The target is a two-component transcriptional regulator from Caballeronia.

Target sequence: MAIVLVVDDEPAISSSLSFLLHDVGHEVLTASNGAEALELAEQRNPAVVVSDWLMPVMGGAELRRAFARNSVLCSVPFIFMSGTAHSGETQGTAFLQKPFDVAELLEALAECLRNRAHADPYPR

Starting binder: MPSEEEIFEEFAKAIEEMMKGPPIEGLIERFDEFFKEAEKMDESELPQEVRILLYLFKRIKERQ

Co-folded model of the target and the binder:
């Protein structure tokens, strides 16, 4: 069991992911934008973020950078959901191209949680 | 036979009902026809939220 933060401005996506991840055995936090996501993360310290890549107001890249600047959140891994091409090299992140297989998401999540259990809090 | 549009609209209704908190088993029975029709479709043609819900419902059915 882990705290998973789901960030997507489409309620159908965030709700369906929340129901699925809860059924798998996780606690799920949902946010509709990057600012809300950051606020929840500061309060709850999620083990992993599953975020849409393109979002209004604050996109996935900006959200990842905001986490990187926070001493507590800088080690939190990201799984991005993207309709097309990935932008730039990112460490501690994974990209899933929509429409992705649900098994791909669950495998990426399990790997993030496995690596977090053994990883240092920040890059050294 | 329901159209693709009708199937996807029923999944949107299922999501709305799940947000209200009724037991999911009752929702599976209520929407079963549309879930079965969606399972016949090529998975690459399904919206992301439909793929997620189909996966979830299959997990629950396999436990019953």
């Amino acid at each position: 069991m882990a705290i998973v933060l789901v960030v997507d401005d489409e309620p159908a996506i965030s709700s369906s992911l929340s129901f699925l991840l809860h059924d798998v055995g996780h606690e799920v936090l949902t946010a509709s934008n990057g600012a809300e996501a950051l606020e929840l993360a500061e309060q709850r310290n999620p083990a992993v973020v599953v975020s849409d890549w393109l979002m209004p107001v604050m996109g996935g890249a900006e959200l990842r950078r905001a986490f990187a600047r926070n001493s507590v959140l800088c080690s939190v891994p990201f799984i991005f959901m993207s309709g097309t091409a990935h932008s730039g090299e990112t460490q501690g992140t994974a990209f899933l191209q929509k429409p992705f297989d649900v098994a791909e998401l669950l495998e990426a999540l399990a790997e993030c949680l496995r690596n977090r259990a053994h990883a240092d809090p920040y890059p050294r | 036979m329901p159209s693709e549009e009708e199937i996807f609209e029923e999944f949107a209704k299922a999501i709305e009902e799940m947000m209200k908190g009724p037991p999911i088993e009752g929702l599976i029975e209520r929407f079963d026809e549309f879930f079965k029709e969606a399972e016949k479709m090529d998975e690459s043609e399904l919206p992301q939220e439909v793929r997620i819900l189909l996966y979830l419902f299959k997990r629950i059915k396999e436990r019953q």

All structures and binding changes here are computed predictions, not measurements.

Step 1. What happens to binding on swapping the binder's glutamate 49 to glutamine, tyrosine 55 to phenylalanine and arginine 59 to glutamine?

Prediction: Decline. All three sit on helix 3, and positions 49 and 55 keep their partners. Gln59, however, loses arginine's salt bridge and hydrogen bond to target Asp23. A neutral amide cannot pair with that negative charge, which may explain the drop.

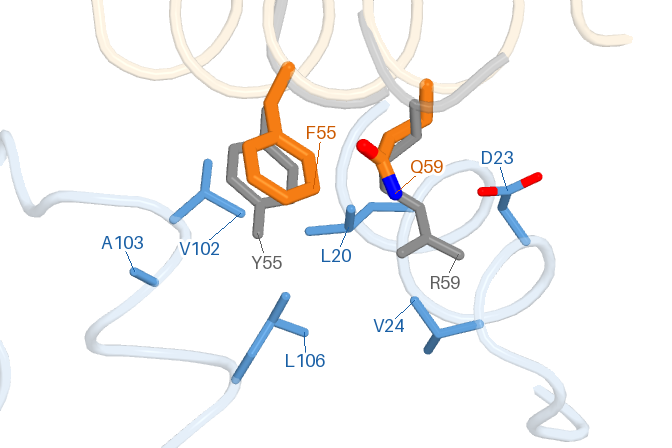
Tyrosine 55 to phenylalanine and arginine 59 to glutamine, with old side chains gray, new ones orange and target residues, including Leu20, Asp23 and Val102, blue. Here and below, any dashes link polar atoms that lie close in one sampled model; the text counts only contacts that most of the models share.

Step 2. Is binding enhanced by swapping methionine 18 to leucine, leucine 56 to isoleucine and isoleucine 60 to lysine?

Prediction: No, diminished. On helix 1, Leu18 still meets target Phe19. On helix 3, Lys60 gains a salt bridge to target Asp23, but that aspartate loses its packing with binder position 56, its hydrogen bond from Arg59 and its salt bridge with Arg63. The new pairing seems to replace more than it adds.

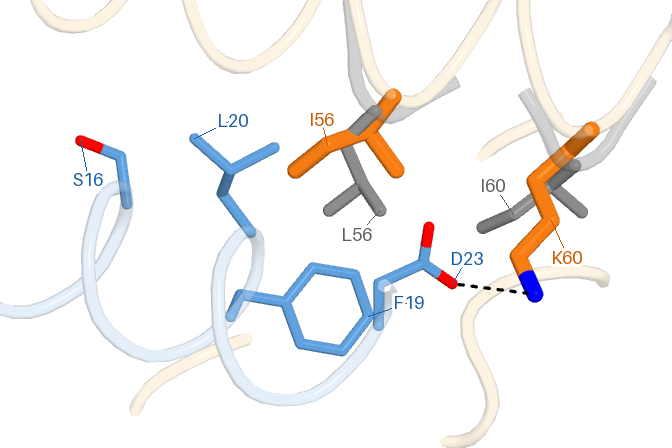
Leucine 56 to isoleucine and isoleucine 60 to lysine, near target Phe19, Leu20 and Asp23.

Step 3. Would glutamate 49 to arginine, isoleucine 52 to phenylalanine, tyrosine 55 to isoleucine and arginine 59 to valine compromise the binder's hold?

Prediction: Yes, probably severely. The variant cannot be placed reliably, so its contacts are unknown. In the baseline, Ile52 nestles among target Ser16, Leu17, Leu20 and Val102, where an aromatic ring may be too bulky, though any of these helix 3 swaps could contribute.

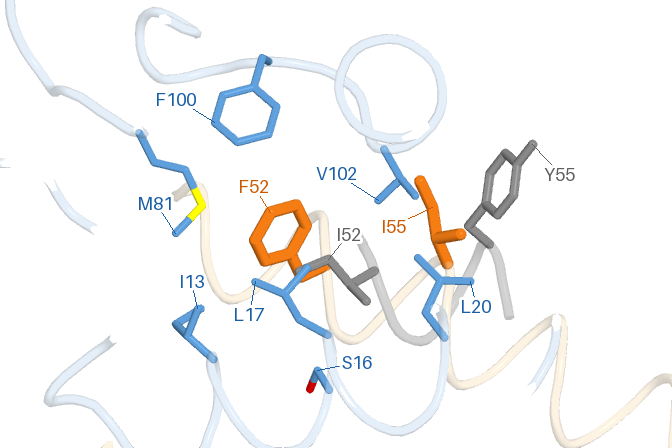
Isoleucine 52 to phenylalanine and tyrosine 55 to isoleucine, near target Leu17, Leu20 and Val102.

Step 4. What are methionine 18 to valine, glutamine 48 to lysine, isoleucine 52 to alanine and arginine 59 to lysine likely to do to binding?

Prediction: Likely diminish it greatly. No trustworthy bound arrangement emerges. Alanine would offer much less hydrophobic surface than Ile52, and lysine may not reproduce the hydrogen bond from Gln48, on helix 3, to the backbone of target Phe100.

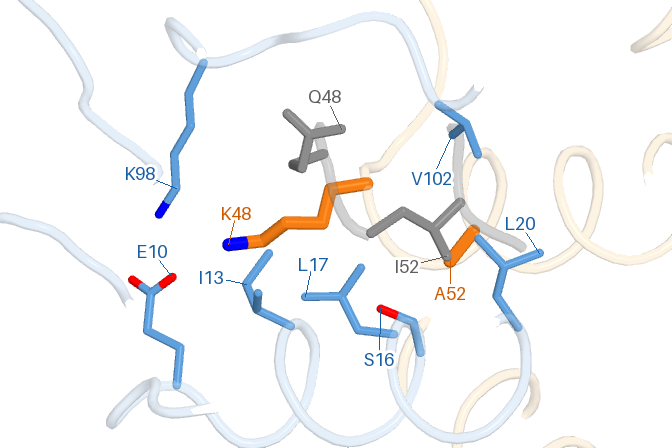
Isoleucine 52 to alanine and glutamine 48 to lysine, overlaid on the baseline pose near target Ile13, Leu17 and Lys98.

Step 5. How does binding respond to leucine 27 to valine, glutamate 43 to valine, arginine 51 to valine and tyrosine 55 to glutamate?

Prediction: Improvement. The binder's loop residue Glu43 lies near target Asp101, so a neutral valine plausibly relieves repulsion. Yet Val51 gives up a salt bridge to Asp101 and a hydrogen bond to target Pro99, while Glu55 keeps target Val102 but leaves Leu20 and Leu106. Binder Arg59 also loses its hydrogen bond, and position 27, on helix 2, has no lasting target contact. The contacts thus explain the gain poorly. All four swaps enter the baseline.

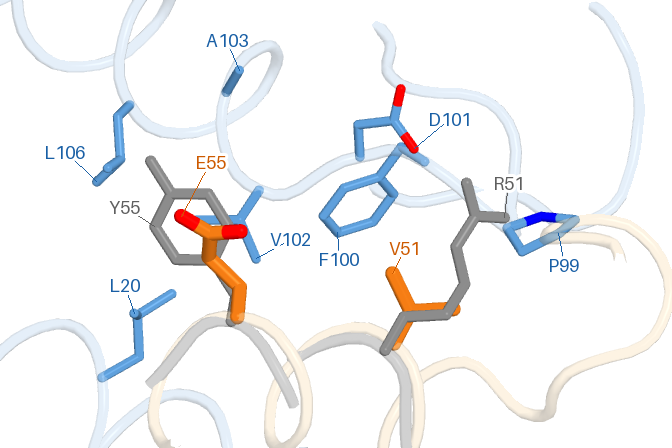
Arginine 51 to valine and tyrosine 55 to glutamate, near target Pro99, Asp101 and Val102.

Step 6. Do glutamate 4 to arginine, valine 50 to isoleucine and isoleucine 52 to valine enhance binding?

Prediction: Yes, enhanced. Val52 is smaller than isoleucine but rests on the same target residues, Ser16, Leu17 and Leu20. Positions 4, on helix 1, and 50, on helix 3, make no consistent contact before or after, so the source of the gain is unclear. All three swaps carry forward.

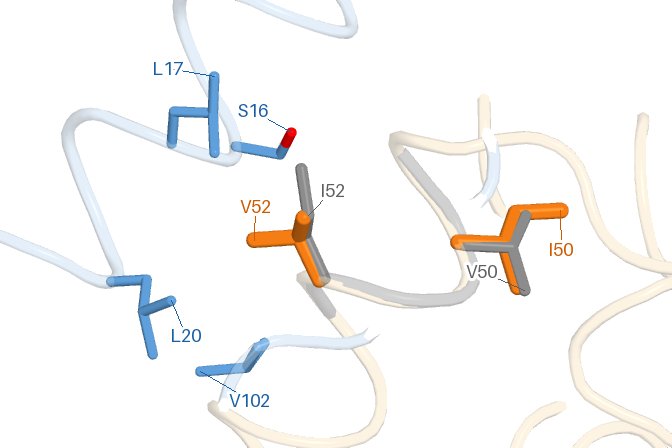
Isoleucine 52 to valine and valine 50 to isoleucine, with target Ser16, Leu17 and Leu20.

Step 7. Would methionine 18 to isoleucine, leucine 46 to methionine, valine 52 to leucine and glutamate 55 to valine loosen the hold?

Prediction: Yes, probably by a lot. The binder finds no dependable position. Valine and isoleucine both branch next to the backbone, whereas leucine branches farther out and may fit poorly against target Leu17 and Leu20. The other three swaps could equally be responsible.

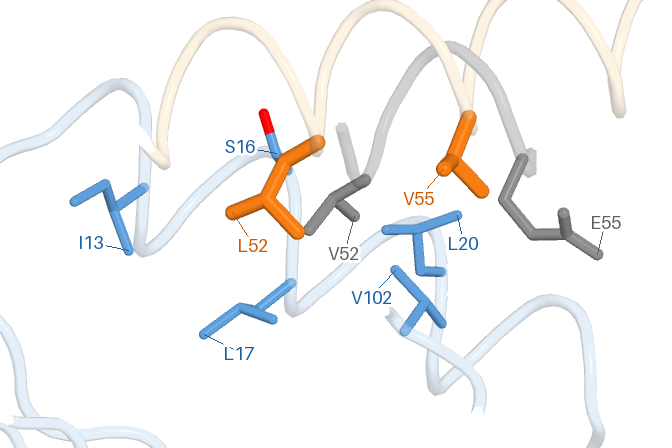
Valine 52 to leucine and glutamate 55 to valine, near target Leu17, Leu20 and Val102.

Step 8. What is the likely effect of glutamine 48 to arginine, glutamate 49 to aspartate, leucine 56 to valine and isoleucine 60 to threonine?

Prediction: Much weaker binding. The new contacts are too uncertain to read. Arginine would put a positive charge beside target Lys98, while the shorter Asp49 and Val56 may have less reach toward the target helix running from Ala12 to Asp23.

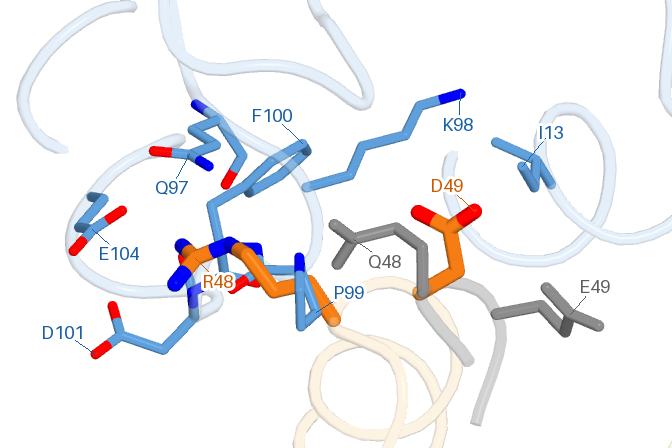
Glutamine 48 to arginine and glutamate 49 to aspartate, overlaid on the baseline pose near target Ile13, Lys98 and Phe100.

Step 9. In brief, what follows for binding from serine 44 to phenylalanine and glutamine 48 to tryptophan?

Prediction: Steep decline. No convincing complex forms. In the baseline, loop residue Ser44 only grazes target Pro99, while Gln48 fits against target Ile13, Lys98, Pro99 and Phe100. Two large rings may crowd this region and disrupt the hydrogen bond to its backbone.

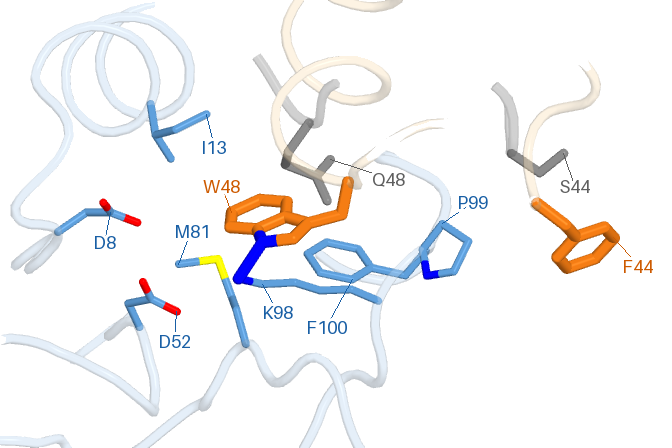
Glutamine 48 to tryptophan and serine 44 to phenylalanine, near target Lys98, Pro99 and Phe100.

Step 10. Is binding enhanced by phenylalanine 11 to leucine and phenylalanine 31 to tyrosine?

Prediction: Yes, enhanced. Neither position, on helices 1 and 2 respectively, engages the target steadily before or after, and binder Leu53 stops resting on target Ser16. The contacts do not explain the gain, though the binder's helices may settle together differently. Both swaps join the baseline.

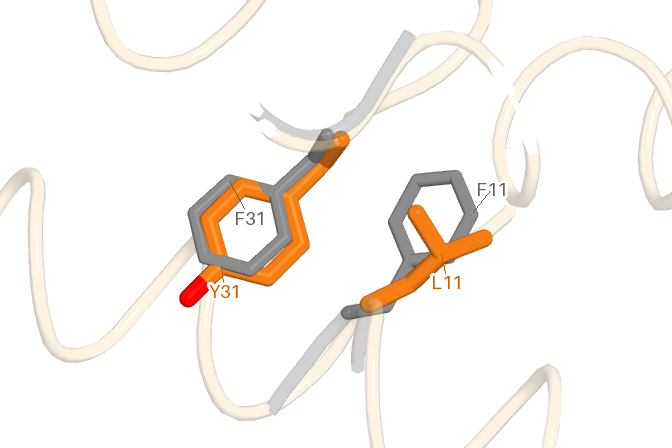
Phenylalanine 11 to leucine and phenylalanine 31 to tyrosine, with no target residue near enough to draw.

Step 11. Would isoleucine 15 to leucine and lysine 40 to arginine compromise the hold?

Prediction: Unlikely; it probably stays about the same. On helix 1, Leu15 keeps target Ala12 and adds Ser16 and Phe19, and binder Ile24 also reaches Phe19. Position 40, on helix 2, stays out of the interface. Extra contacts need not mean stronger predicted binding, and neither swap is kept.

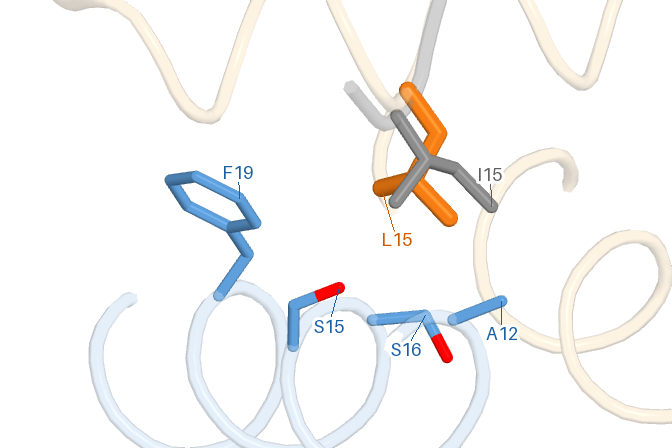
Isoleucine 15 to leucine, near target Ala12, Ser16 and Phe19.

Step 12. What are glutamate 49 to aspartate and leucine 56 to isoleucine likely to do to binding?

Prediction: Likely diminish it. Asp49 keeps target Ala12 and Ile13 and no longer sits near the like-charged Glu10. Ile56 trades target Asp23 for Ser16, while binder Ile24 picks up target Phe19. Isoleucine also loses Asp23 in step 2, suggesting that leucine's shape suits this spot better.

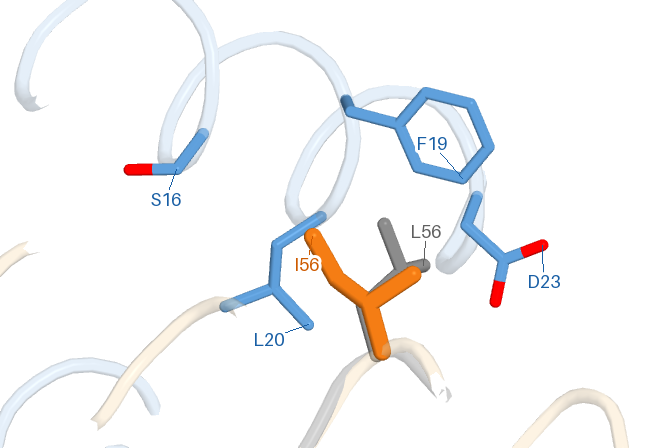
Leucine 56 to isoleucine, near target Ser16, Phe19, Leu20 and Asp23.

Step 13. Briefly, what is the binding consequence of leucine 46 to alanine, glutamine 48 to lysine and glutamate 49 to alanine?

Prediction: Large decline. Lys48 meets target Ile13 but loses Pro99 and Phe100, including the backbone hydrogen bond, and brings its positive charge close to target Lys98. That is a plausible main cause. Ala46 also drops a faint contact with Pro99, and a new backbone hydrogen bond from Ala49 to target Ser16 apparently cannot compensate.

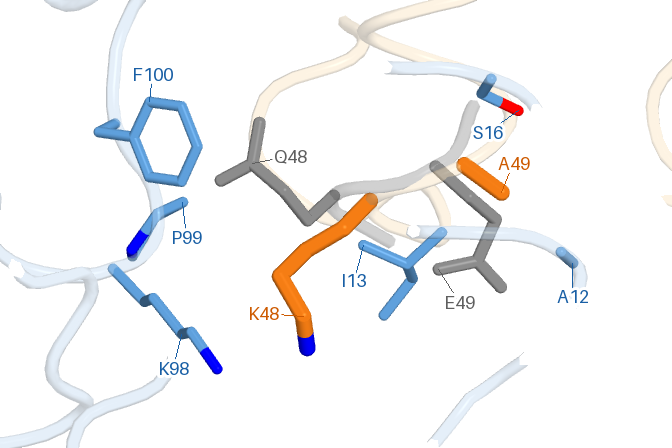
Glutamine 48 to lysine and glutamate 49 to alanine, near target Ile13, Ser16, Lys98 and Phe100.

Step 14. Do leucine 46 to phenylalanine and arginine 59 to isoleucine enhance binding?

Prediction: No, greatly diminished. Loop position 46 only brushes target Pro99 either way. Ile59 keeps light contact with target Leu20 and Asp23 but no longer skims Val24 and Leu106. Such small changes do not explain so large a fall, although losing positive charge near Asp23 may matter.

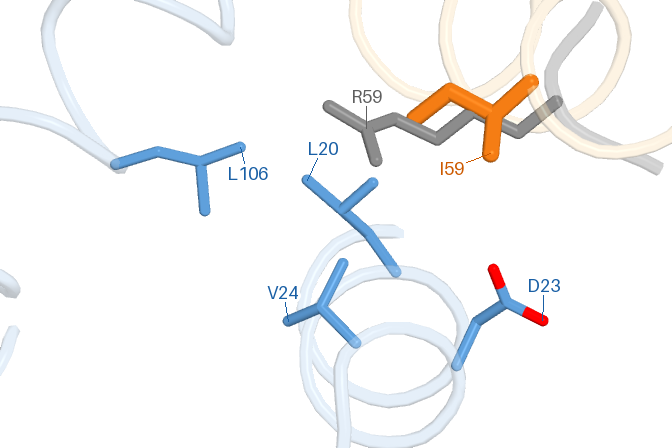
Arginine 59 to isoleucine, near target Leu20, Asp23, Val24 and Leu106.

Step 15. Would methionine 18 to leucine, valine 43 to proline, leucine 56 to glutamine and arginine 63 to leucine weaken the hold?

Prediction: Yes, probably sharply. The binder's placement becomes uncertain. Gln56 would set a polar amide against the target's hydrophobic Phe19 and Leu20, and Leu63 cannot form arginine's salt bridge with target Asp23. Proline might also reshape the binder loop that meets target Pro99.

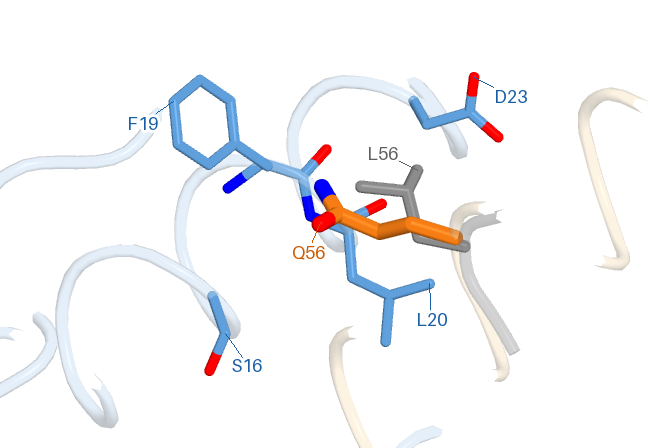
Leucine 56 to glutamine, overlaid on the baseline pose near target Phe19, Leu20 and Asp23.

Step 16. What should glutamate 49 to arginine and arginine 59 to isoleucine do to binding?

Prediction: Likely diminish it greatly. Glu49 lies near target Glu10, so reversing its charge looks attractive, yet no reliable complex results. Ile59 also appears in step 14, making it a suspect, so Arg49 cannot be blamed alone.

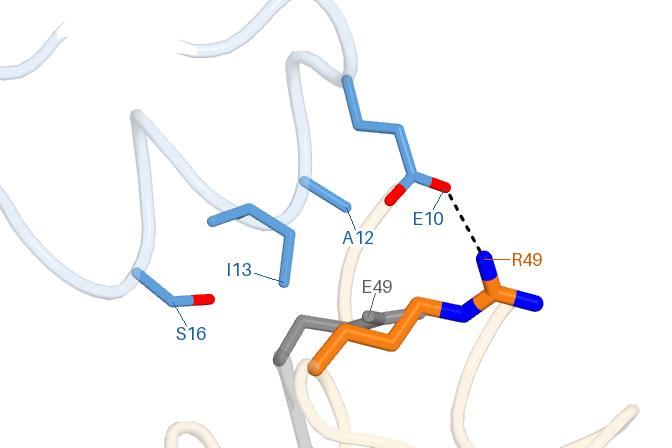
Glutamate 49 to arginine, near target Glu10, Ala12 and Ile13.

Step 17. In a word or two, what change in binding comes with valine 52 to isoleucine and glutamate 62 to alanine?

Prediction: Essentially none. Ile52 lies against target Ser16, Leu17 and Leu20 just as valine does, and position 62, on helix 3, has no regular partner in either form. The site seems to accept both side chains, hinting that the gain in step 6 may owe more to its other swaps. The baseline stands.

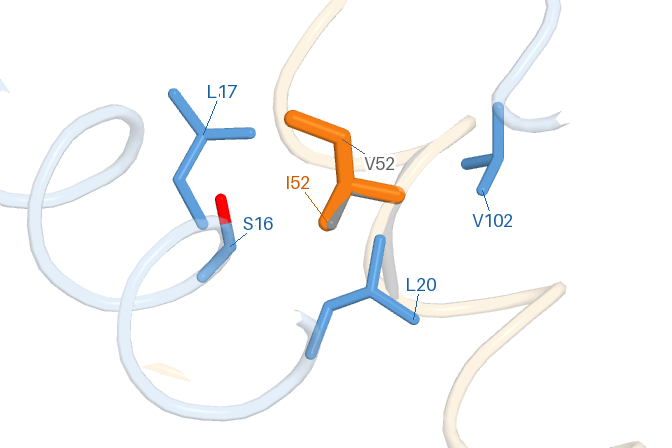
Valine 52 to isoleucine, near target Ser16, Leu17 and Leu20.

Step 18. Is binding enhanced by glutamate 49 to aspartate, valine 51 to isoleucine, isoleucine 60 to leucine and arginine 63 to tyrosine?

Prediction: No, much diminished. Tyr63 touches and hydrogen-bonds to target Asp23, but the salt bridge is gone. Ile51 settles onto target Pro99 as binder Gln48 loses it. Asp49 keeps target Ala12 and Ile13, and position 60 remains marginal. The lost charge pair and the disturbance of Gln48 are both plausible causes.

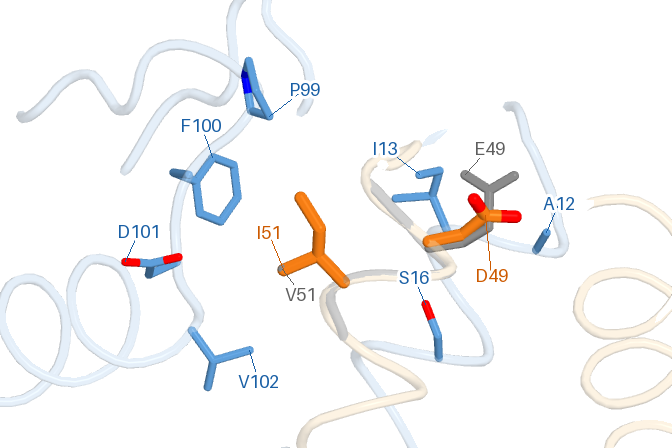
Glutamate 49 to aspartate and valine 51 to isoleucine, near target Ala12, Ile13 and Pro99.

The best design is the baseline from step 10, predicted to bind far better than the start, with a confidently modelled interface. It carries the nine swaps from steps 5, 6 and 10, giving the binder Arg4, Leu11, Val27, Tyr31, Val43, Ile50, Val51, Val52 and Glu55.

Final binder: MPSREEIFEELAKAIEEMMKGPPIEGVIERYDEFFKEAEKMDVSELPQEIVVLLELFKRIKERQ

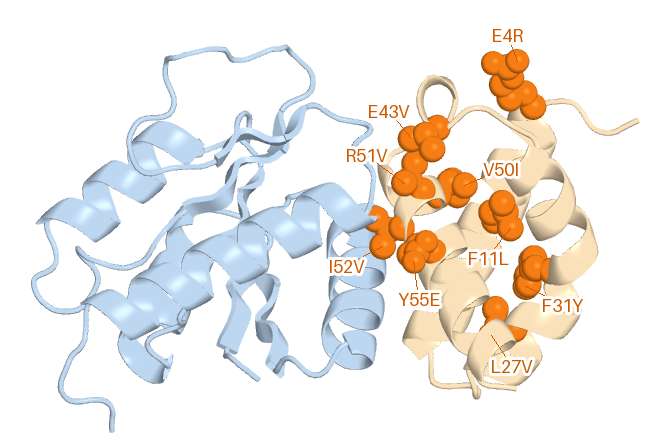
The final complex, with the target pale blue, the binder pale orange and side chains that differ from the start as orange spheres.

Because every step combines swaps, preferences at single positions are inferences. The predictions favor a binder whose helix 3 spans the target's Ala12 to Asp23 helix and its Lys98 to Asp101 loop. On the binder, they favor glutamine at 48 to hydrogen-bond to that loop's backbone, valine or isoleucine at 52 against target Leu17 and Leu20, leucine at 56 against target Phe19 and Leu20, and arginines at 59 and 63 near target Asp23. In support, binder Met18 covers target Phe19, Glu49 lies on target Ala12 and Ile13, Glu55 meets target Val102, and an uncharged Val43 rests on target Pro99.

The predictions disfavor designs with positive or bulky residues at 48, alanine, leucine or phenylalanine at 52, or replacements for Met18, Glu49, Leu56, Arg59 or Arg63. They favor preserving these side chains while exploring positions outside the interface, where a gain can come without any new target contact.